# Redesigning a minibinder against a thioesterase domain, step by step

The target is a bacterial thioesterase domain-containing protein, or possibly one domain of it: MNALNKKKELEESRKEMTGLQQMLSIIDGGTPPPIARTLGFDLSEVSHGKAVFTGMPGEKHLNPLGTVHGGYAATLLDSALGCAIHTVLEPGERYTTVDLNIKYLRAMLPGMGKITVTAEVVHKGRKIATSEGRLVGEDGKVYATGNTTCVIY

The starting design is a minibinder of 79 residues: MKPTNRQVLQSARGILEVMAHIFADLPDAELLEIAEDALEFVEFYEKRNAGDPGEDPADMEEGKRLMRKRIAELKELMQ

The predicted pose of the binder on its target:
Amino acid sequence: MNALNKKKELEESRKEMTGLQQMLSIIDGGTPPPIARTLGFDLSEVSHGKAVFTGMPGEKHLNPLGTVHGGYAATLLDSALGCAIHTVLEPGERYTTVDLNIKYLRAMLPGMGKITVTAEVVHKGRKIATSEGRLVGEDGKVYATGNTTCVIY
Amino acid sequence: MKPTNRQVLQSARGILEVMAHIFADLPDAELLEIAEDALEFVEFYEKRNAGDPGEDPADMEEGKRLMRKRIAELKELMQ
Repeated sequence: MNALNKKKELEESRKEMTGLQQMLSIIDGGTPPPIARTLGFDLSEVSHGKAVFTGMPGEKHLNPLGTVHGGYAATLLDSALGCAIHTVLEPGERYTTVDLNIKYLRAMLPGMGKITVTAEVVHKGRKIATSEGRLVGEDGKVYATGNTTCVIY
Repeated sequence: MKPTNRQVLQSARGILEVMAHIFADLPDAELLEIAEDALEFVEFYEKRNAGDPGEDPADMEEGKRLMRKRIAELKELMQ
């Protein structure tokens, strides 16, 4: 049995799992996706139709003017929004994001502490799903919001 | 923040516009399902956003007409 055949067997097993089971398996496996390692954020919670990410914005996330780069917030929102939709998929379903809409409400500063990004599914049709999410600081204020639309196939 | 009807229509029409490219491997019947469900997605948000400030139902009717035209074209291709 070579590594290619083992990878193929694992992929076929995951096709039998619901999207929520797949996400729970990834959390239990303890291997964050590379983008999460690169930006230093974590998937904290999944449940049916919901995903929560946490992050610690700091010096390495700044734009040239010294505030937290909007792309940091956008990546976290994109991750949470997509993951929320992933949790409602049936076995064998795949999905792709077709848009991402972000609104920035408050500037994020280094040293603001932990942020929490929560996304929830709002609409799940047979082929189209949407989710909405927000990024909240330790102060309880909303710093950004987002929504996404995915096609399921 | 929930999307406006205009944003929803833009997303739905965008899906119809690019689905032959992005979903080129899918059978025509599944492409039709995606197109029909995209229209239902627009209608879901129209109900959800009813009465919201700045939402004008007339703005949405031409967009939906064009989506129905595309759906009809897909049905013709499946003959």

The site lies across the target's β-strands. It mixes hydrophobic side chains (V98, V122, I128, V151) with threonines and acidic residues, and it includes a positively charged loop made of G125, R126 and K127. The binder covers it with two helices and its N-terminal tail. The first helix lies near target V98 and D99, while the second runs from the charged loop toward target V122 and E132.

Every structure and outcome here reflects how a prediction model sees the interface, and none comes from an experiment. Each step starts from the best design so far and is compared with it.

## I to E at position 34

What happens when glutamate replaces I34 in the binder's second helix? The modelled interaction gets much weaker, and I34 stays. The isoleucine rests against target K127 and V151, whereas the variant cannot be placed reliably. A nearby lysine might seem a good partner for glutamate, but the cost of burying a charge beside a valine probably dominates.

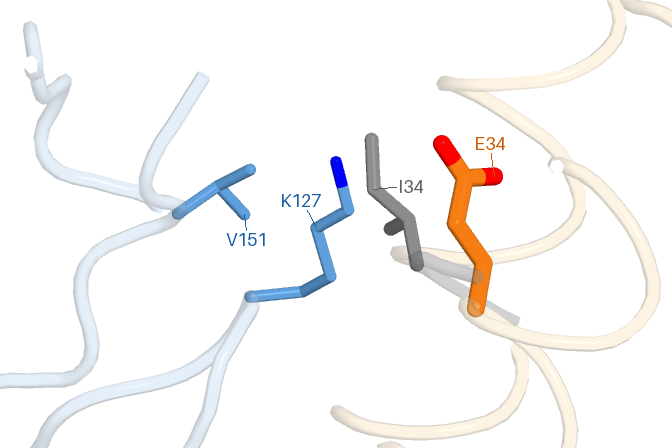
I to E at position 34 beside target K127 and V151, with the old side chain in gray, the new one in orange and target residues in blue. The close-ups each come from a single predicted structure, whose polar contacts are dashed; the discussion ignores those that don't recur across predictions.

## F to W at position 44

How does a larger ring fare in place of binder F44? It weakens the modelled interaction and is dropped. Phenylalanine touches target V122 and H123, while tryptophan keeps only H123. Hydrogen bonds from binder M1 to target N147 and from binder Y45 to target T130 also disappear, suggesting that the extra bulk shifts the binder.

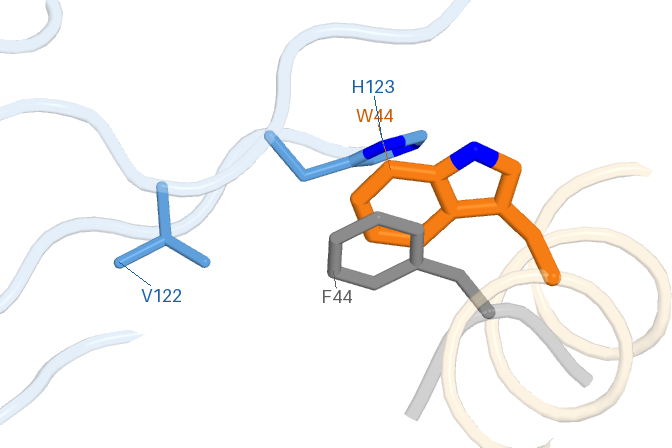
F to W at position 44, with target V122 and H123.

## D to L at position 37 and R to K at position 48

What if binder D37 becomes leucine and R48 becomes lysine? The modelled interaction is far weaker, so neither is kept. D37 hydrogen bonds to the backbone of target R126, K127 and I128, and R48 forms a salt bridge with target E132. The variant has no dependable pose. Leucine cannot make the aspartate's hydrogen bonds, though this step alone cannot divide the blame.

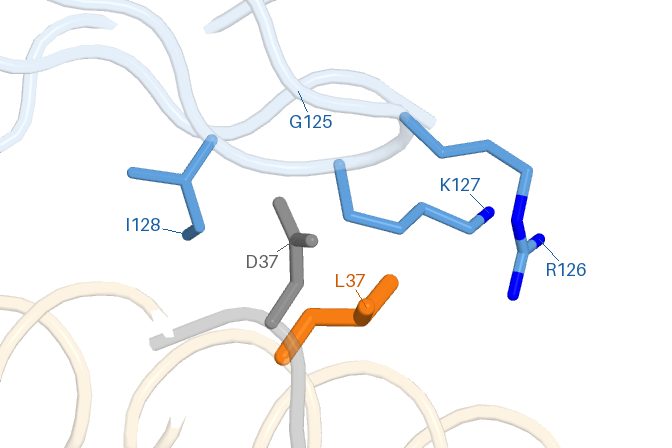
D to L at position 37, with target G125, R126, K127 and I128.

## F to G at position 41

What comes of swapping binder F41 for glycine? The modelled interaction gets weaker, and phenylalanine remains. Its ring reaches from the second helix to target H123, I128, T130 and T149, while glycine only grazes H123. The swap probably leaves a hollow in the interface, and glycine may also loosen the helix.

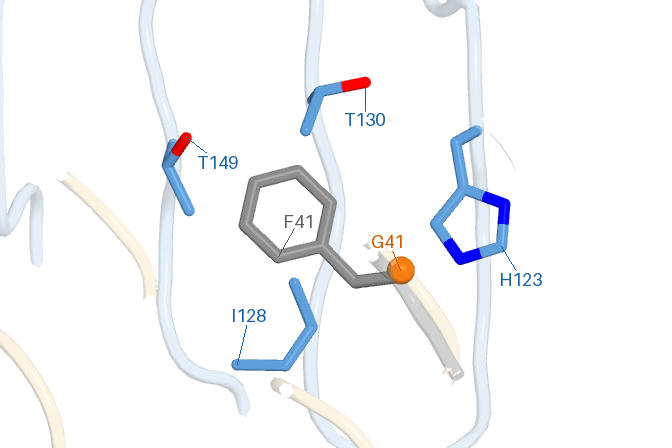
F to G at position 41, with target H123, I128, T130 and T149.

## E to K at position 30 and Y to F at position 45

How does the second helix respond to lysine at 30 and phenylalanine at 45? Together they weaken the modelled interaction, and both are discarded. Binder E30 has a salt bridge with target K127, so lysine there turns an attraction into a meeting of like charges. Without its hydroxyl, binder residue 45 loses its hydrogen bond to target T130 and leans on H123 instead. Either change could contribute.

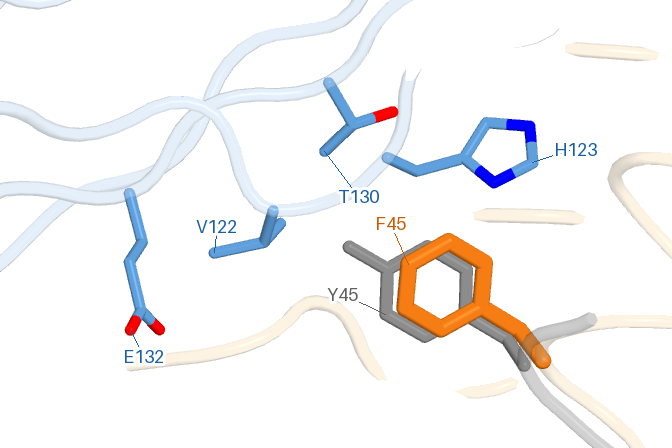
Y to F at position 45, with target V122, H123, T130 and E132.

## D to A at position 37

What does trimming binder D37 to alanine do? The modelled interaction is about the same, and aspartate is retained. Alanine gives up the hydrogen bonds to the target backbone but still fits against K127 and I128. Meanwhile, binder E36 takes over from E33 in a salt bridge to target R126. The aspartate's hydrogen bonds appear dispensable, at least when its replacement is small.

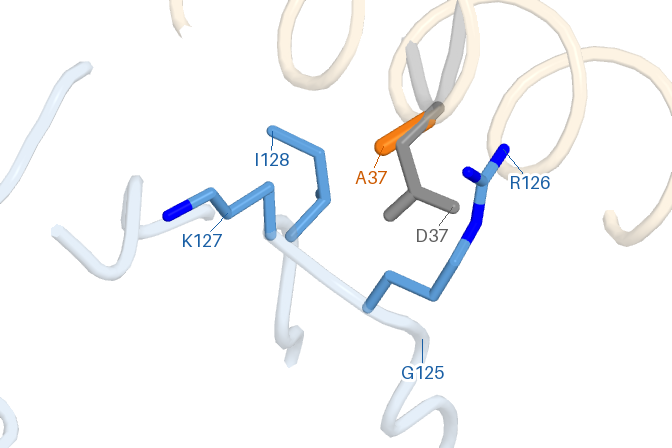
D to A at position 37, with target residues G125 through I128.

## K to N at position 2 and D to Y at position 37

What about asparagine at binder position 2 with tyrosine at 37? The modelled interaction weakens sharply, and the pair is set aside. The original K2, in the tail, only brushes target E132 and N147, while D37 sits close against the target loop. Crowding by tyrosine is a plausible cause, but the variant's placement is uncertain and the tail substitution may matter too.

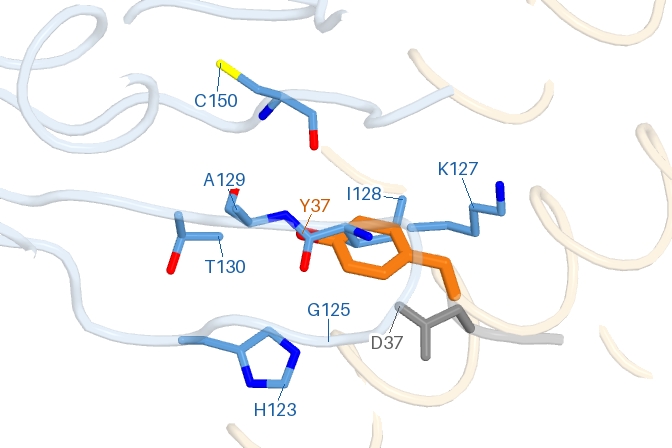
D to Y at position 37, laid onto the earlier design's pose, with nearby target residues including G125, K127 and I128.

## M to Y at position 1

Does it matter if the binder begins with tyrosine instead of methionine? The modelled interaction hardly changes, so M1 stays. Methionine lies against target K103 and T145, and tyrosine against E132, R134 and T145. Both keep a backbone hydrogen bond to target N147, which may explain why the side chain can vary.

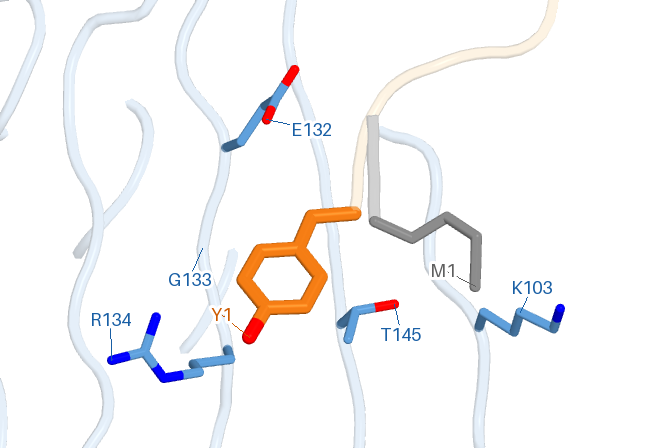
M to Y at position 1, with target K103, E132, G133, R134 and T145.

## I to W at position 34 and D to F at position 37

What happens with tryptophan at 34 and phenylalanine at 37, on neighboring turns of the second helix? A much weaker modelled interaction results, and neither is carried forward. Binder I34 and D37 normally nestle against target V151 and the stretch from G125 to I128. With the rings in place, no convincing bound arrangement emerges. There may be too little room for one or both.

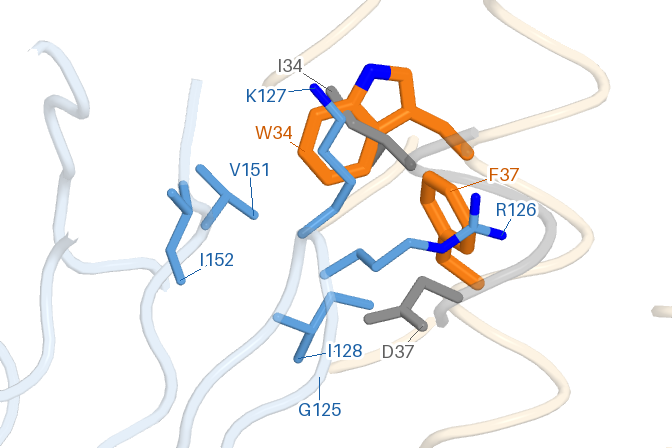
I to W at position 34 and D to F at position 37, with target G125 through I128, V151 and I152.

## E to D at position 30

What is the effect of shortening binder E30 to aspartate? The modelled interaction gets weaker, and glutamate stays. E30 touches target K127 and pairs with its charge, whereas D30 makes no lasting contact with the target. Since the charge is unchanged, the likely difference is the reach of one methylene group.

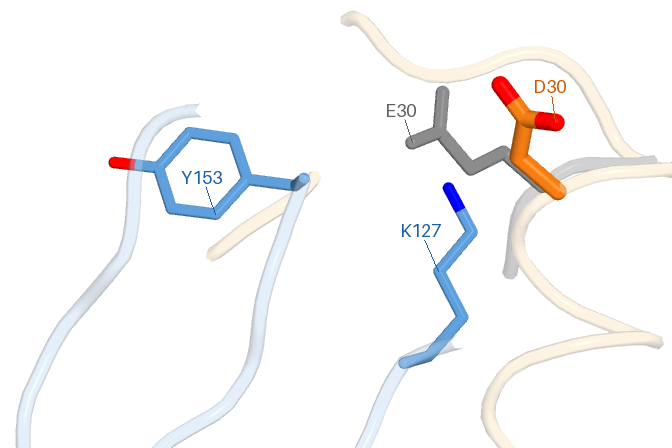
E to D at position 30, with target K127 and Y153.

## D to I at position 37

How does isoleucine fare in place of binder D37? It makes the modelled interaction far weaker and is rejected. Aspartate's close fit to the target loop gives way to a complex with no reliable pose. Alanine also lacks the hydrogen bonds and is tolerated, so the likelier problem is a bulky, branched side chain pressed against the target backbone.

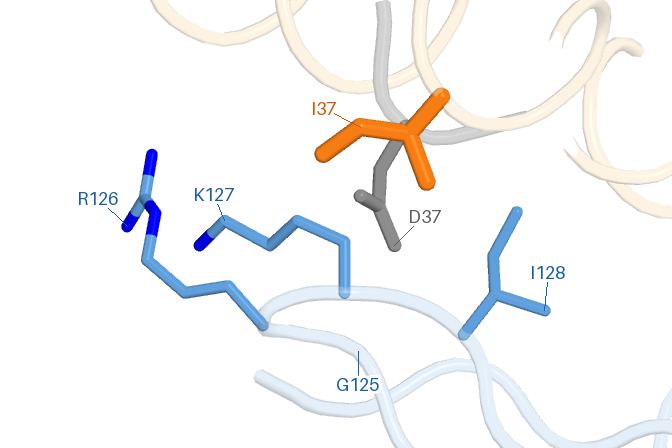
D to I at position 37, with target G125, R126, K127 and I128.

## I to M at position 15 and R to H at position 48

What follows from methionine at binder position 15 and histidine at 48? The modelled interaction gets much weaker, and both are dropped. In the first helix, I15 meets target V98 and V151. In the second, R48 meets target V122 and E132. Methionine is more flexible than isoleucine, and histidine is shorter than arginine and mostly neutral, but without a trustworthy pose the contacts cannot say which matters.

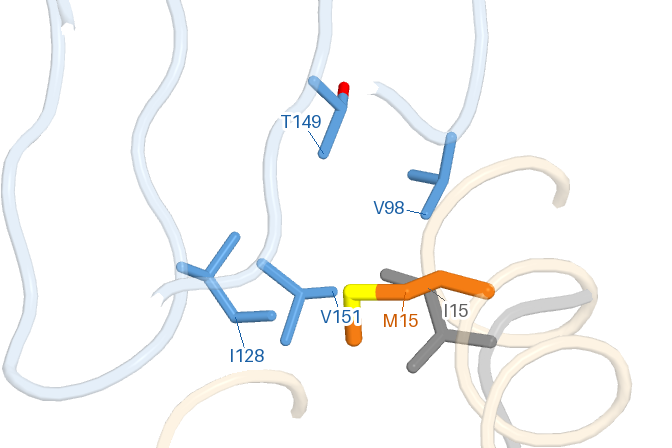
I to M at position 15, laid onto the earlier design's pose, with target V98, I128, T149 and V151.

## S to T at position 11

What does threonine do in place of S11 in the binder's first helix? The modelled interaction gets stronger, making this the best design so far. Threonine keeps serine's hydrogen bond to target D99 and adds close contact with D99 and T149. Its extra methyl group seems to fill a little space while the hydroxyl goes on doing the same job.

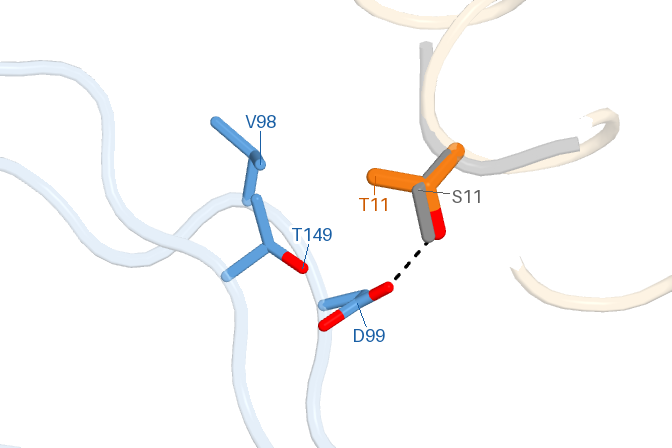
S to T at position 11, with target V98, D99 and T149.

## I to E at position 22

What if binder I22, further along the first helix, becomes glutamate? This strengthens the modelled interaction, and E22 is carried forward with T11. Isoleucine has no consistent partner on the target, but glutamate reaches T96 and hydrogen bonds to it. Several contacts shift elsewhere too. Unlike the same swap at position 34, this one adds a polar contact without removing an engaged hydrophobic side chain, which probably explains the contrast.

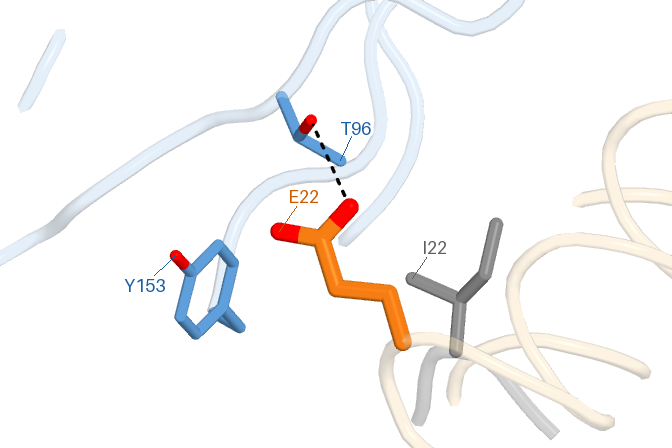
I to E at position 22, with target T96 and Y153.

## M to T at position 1

How does the binder's tail respond to threonine in place of M1? The modelled interaction stays about level, and methionine is kept. Threonine preserves the contacts with target T145 and N147 and adds backbone-to-backbone hydrogen bonds with G133 and G146. Elsewhere, binder E33 loses its salt bridge to target R126. Extra hydrogen bonds evidently need not add up to a better prediction.

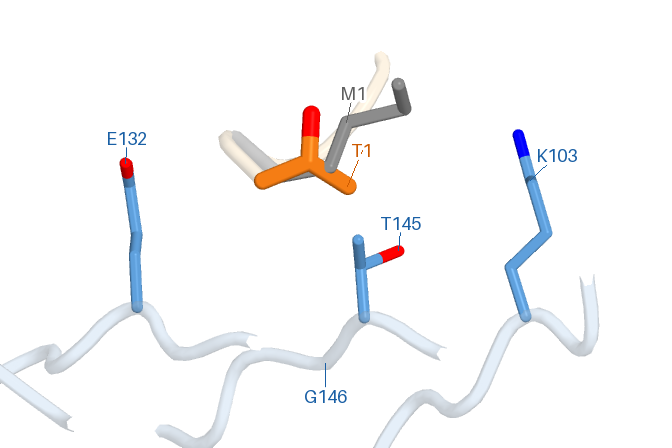
M to T at position 1, with target K103, E132, T145 and G146.

## R to K at position 48

What does lysine at binder position 48 do on its own? It leaves the modelled interaction essentially unchanged, and R48 remains. Arginine's salt bridge to target E132 gives way to glancing contact with V122 and E132, so that bridge seems optional. This points to leucine at 37 as the trouble in the earlier pairing, although the surrounding design has since changed.

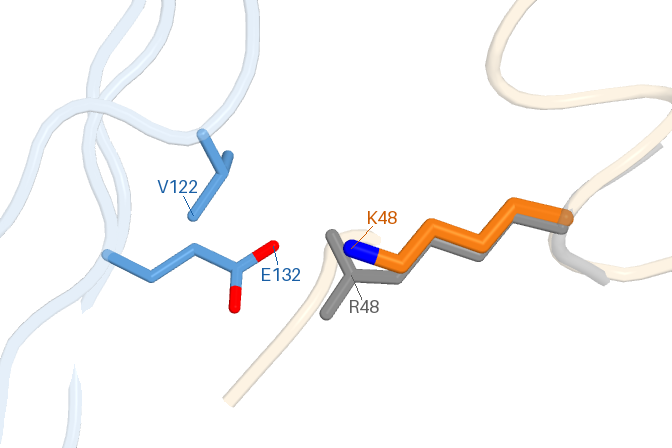
R to K at position 48, with target V122 and E132.

## D to S at position 37 and Y to Q at position 45

What comes of serine at binder position 37 together with glutamine at 45? The modelled interaction gets stronger, and both join the best design so far. Serine is smaller than aspartate yet still hydrogen bonds to the backbone of target K127 and I128. Glutamine gives up the contacts that tyrosine makes with target T130 and E132. Serine's fit is an appealing explanation, but neither substitution is tested alone, so the gain belongs to the pair.

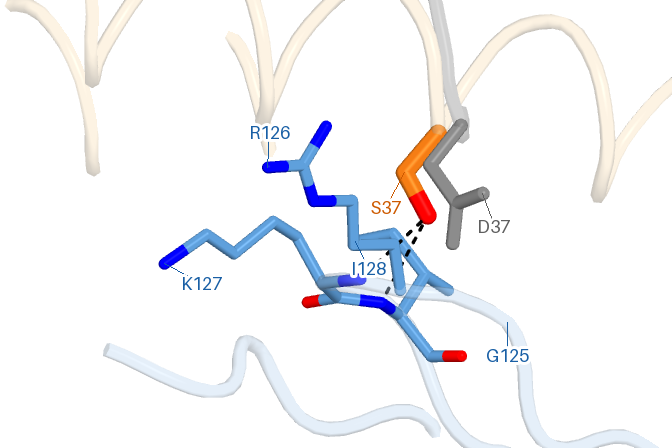
D to S at position 37, with target residues G125 through I128.

## K to Q at position 2 and R to N at position 48

What happens when binder K2 becomes glutamine and R48 becomes asparagine? The modelled interaction is much weaker, so both original residues stay. Q2 gains a backbone hydrogen bond to target E132, which K2 only skims, while N48 loses the salt bridge to E132 and finds no steady partner. Lysine at 48 loses that bridge harmlessly, so the contacts do not explain so large a drop. Removing both positive charges near an acidic residue may play a part.

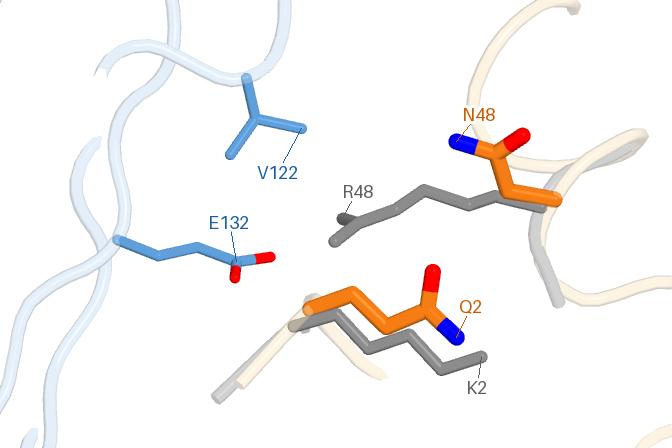
K to Q at position 2 and R to N at position 48, with target V122 and E132.

## F to L at position 23 and K to E at position 47

How does the binder fare with leucine at 23 and glutamate at 47? The modelled interaction grows stronger, and both are kept. In the first helix, L23 retains phenylalanine's contacts with target V151 and Y153 but leaves T96. Binder E22 regains a hydrogen bond to T96 that lapses when S37 and Q45 arrive, and binder V18 and L26 settle against target V98 and Y153, respectively. The smaller leucine may let its neighbors fit better. Position 47 has no stable target contact before or after, but its charge reversal could act indirectly.

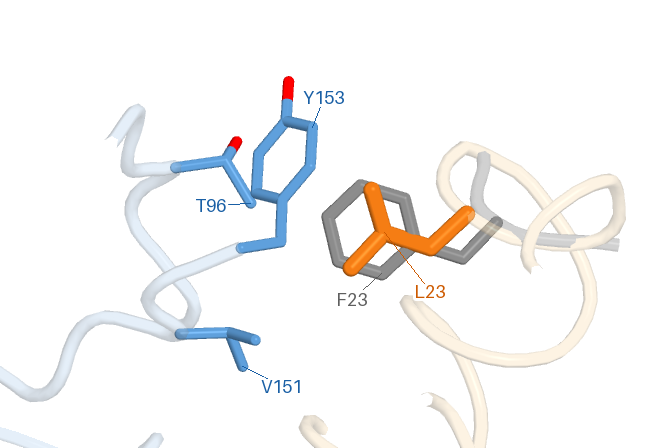
F to L at position 23, with target T96, V151 and Y153.

## The resulting design

The best design overall has this sequence: MKPTNRQVLQTARGILEVMAHELADLPDAELLEIAESALEFVEFQEERNAGDPGEDPADMEEGKRLMRKRIAELKELMQ

It carries S to T at position 11, I to E at 22, F to L at 23, D to S at 37, Y to Q at 45 and K to E at 47. Its modelled interaction is much stronger than the starting design's, and its interface is predicted with confidence.

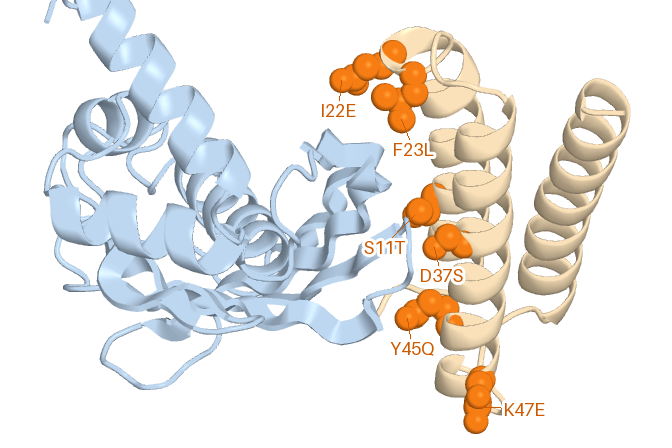
The final complex, with the target in pale blue, the binder in pale orange and the side chains that differ from the start as orange spheres.

## What this target wants from a binder

The predictions favor a closely fitted hydrophobic center. Binder I15, V18, L23 and I34 cover target V98, I128, V151 and Y153, while binder F41 and F44 cover the patch around target V122, H123 and T130. Glutamate at 34, glycine at 41 and tryptophan at 44 are each disfavored.

At binder position 37, facing the backbone of the target loop, they favor a compact side chain. Alanine and aspartate perform alike, and serine appears in the best design. Every variant with a large hydrophobic or aromatic residue there has a far weaker modelled interaction, though only isoleucine is tested alone.

Around the center, the predictions favor polar side chains that can reach their partners: threonine at 11 for target D99, glutamate at 22 for target T96, and glutamate at 30 for target K127. Binder E33, E36 and E40 also pair with the target's positive loop. Binder position 1, held partly through a backbone hydrogen bond, accepts varied side chains, and position 48 takes arginine or lysine. The changes to avoid at these edges are shortening E30, probably reversing its charge, and replacing the binder's K2 and R48 together with neutral residues.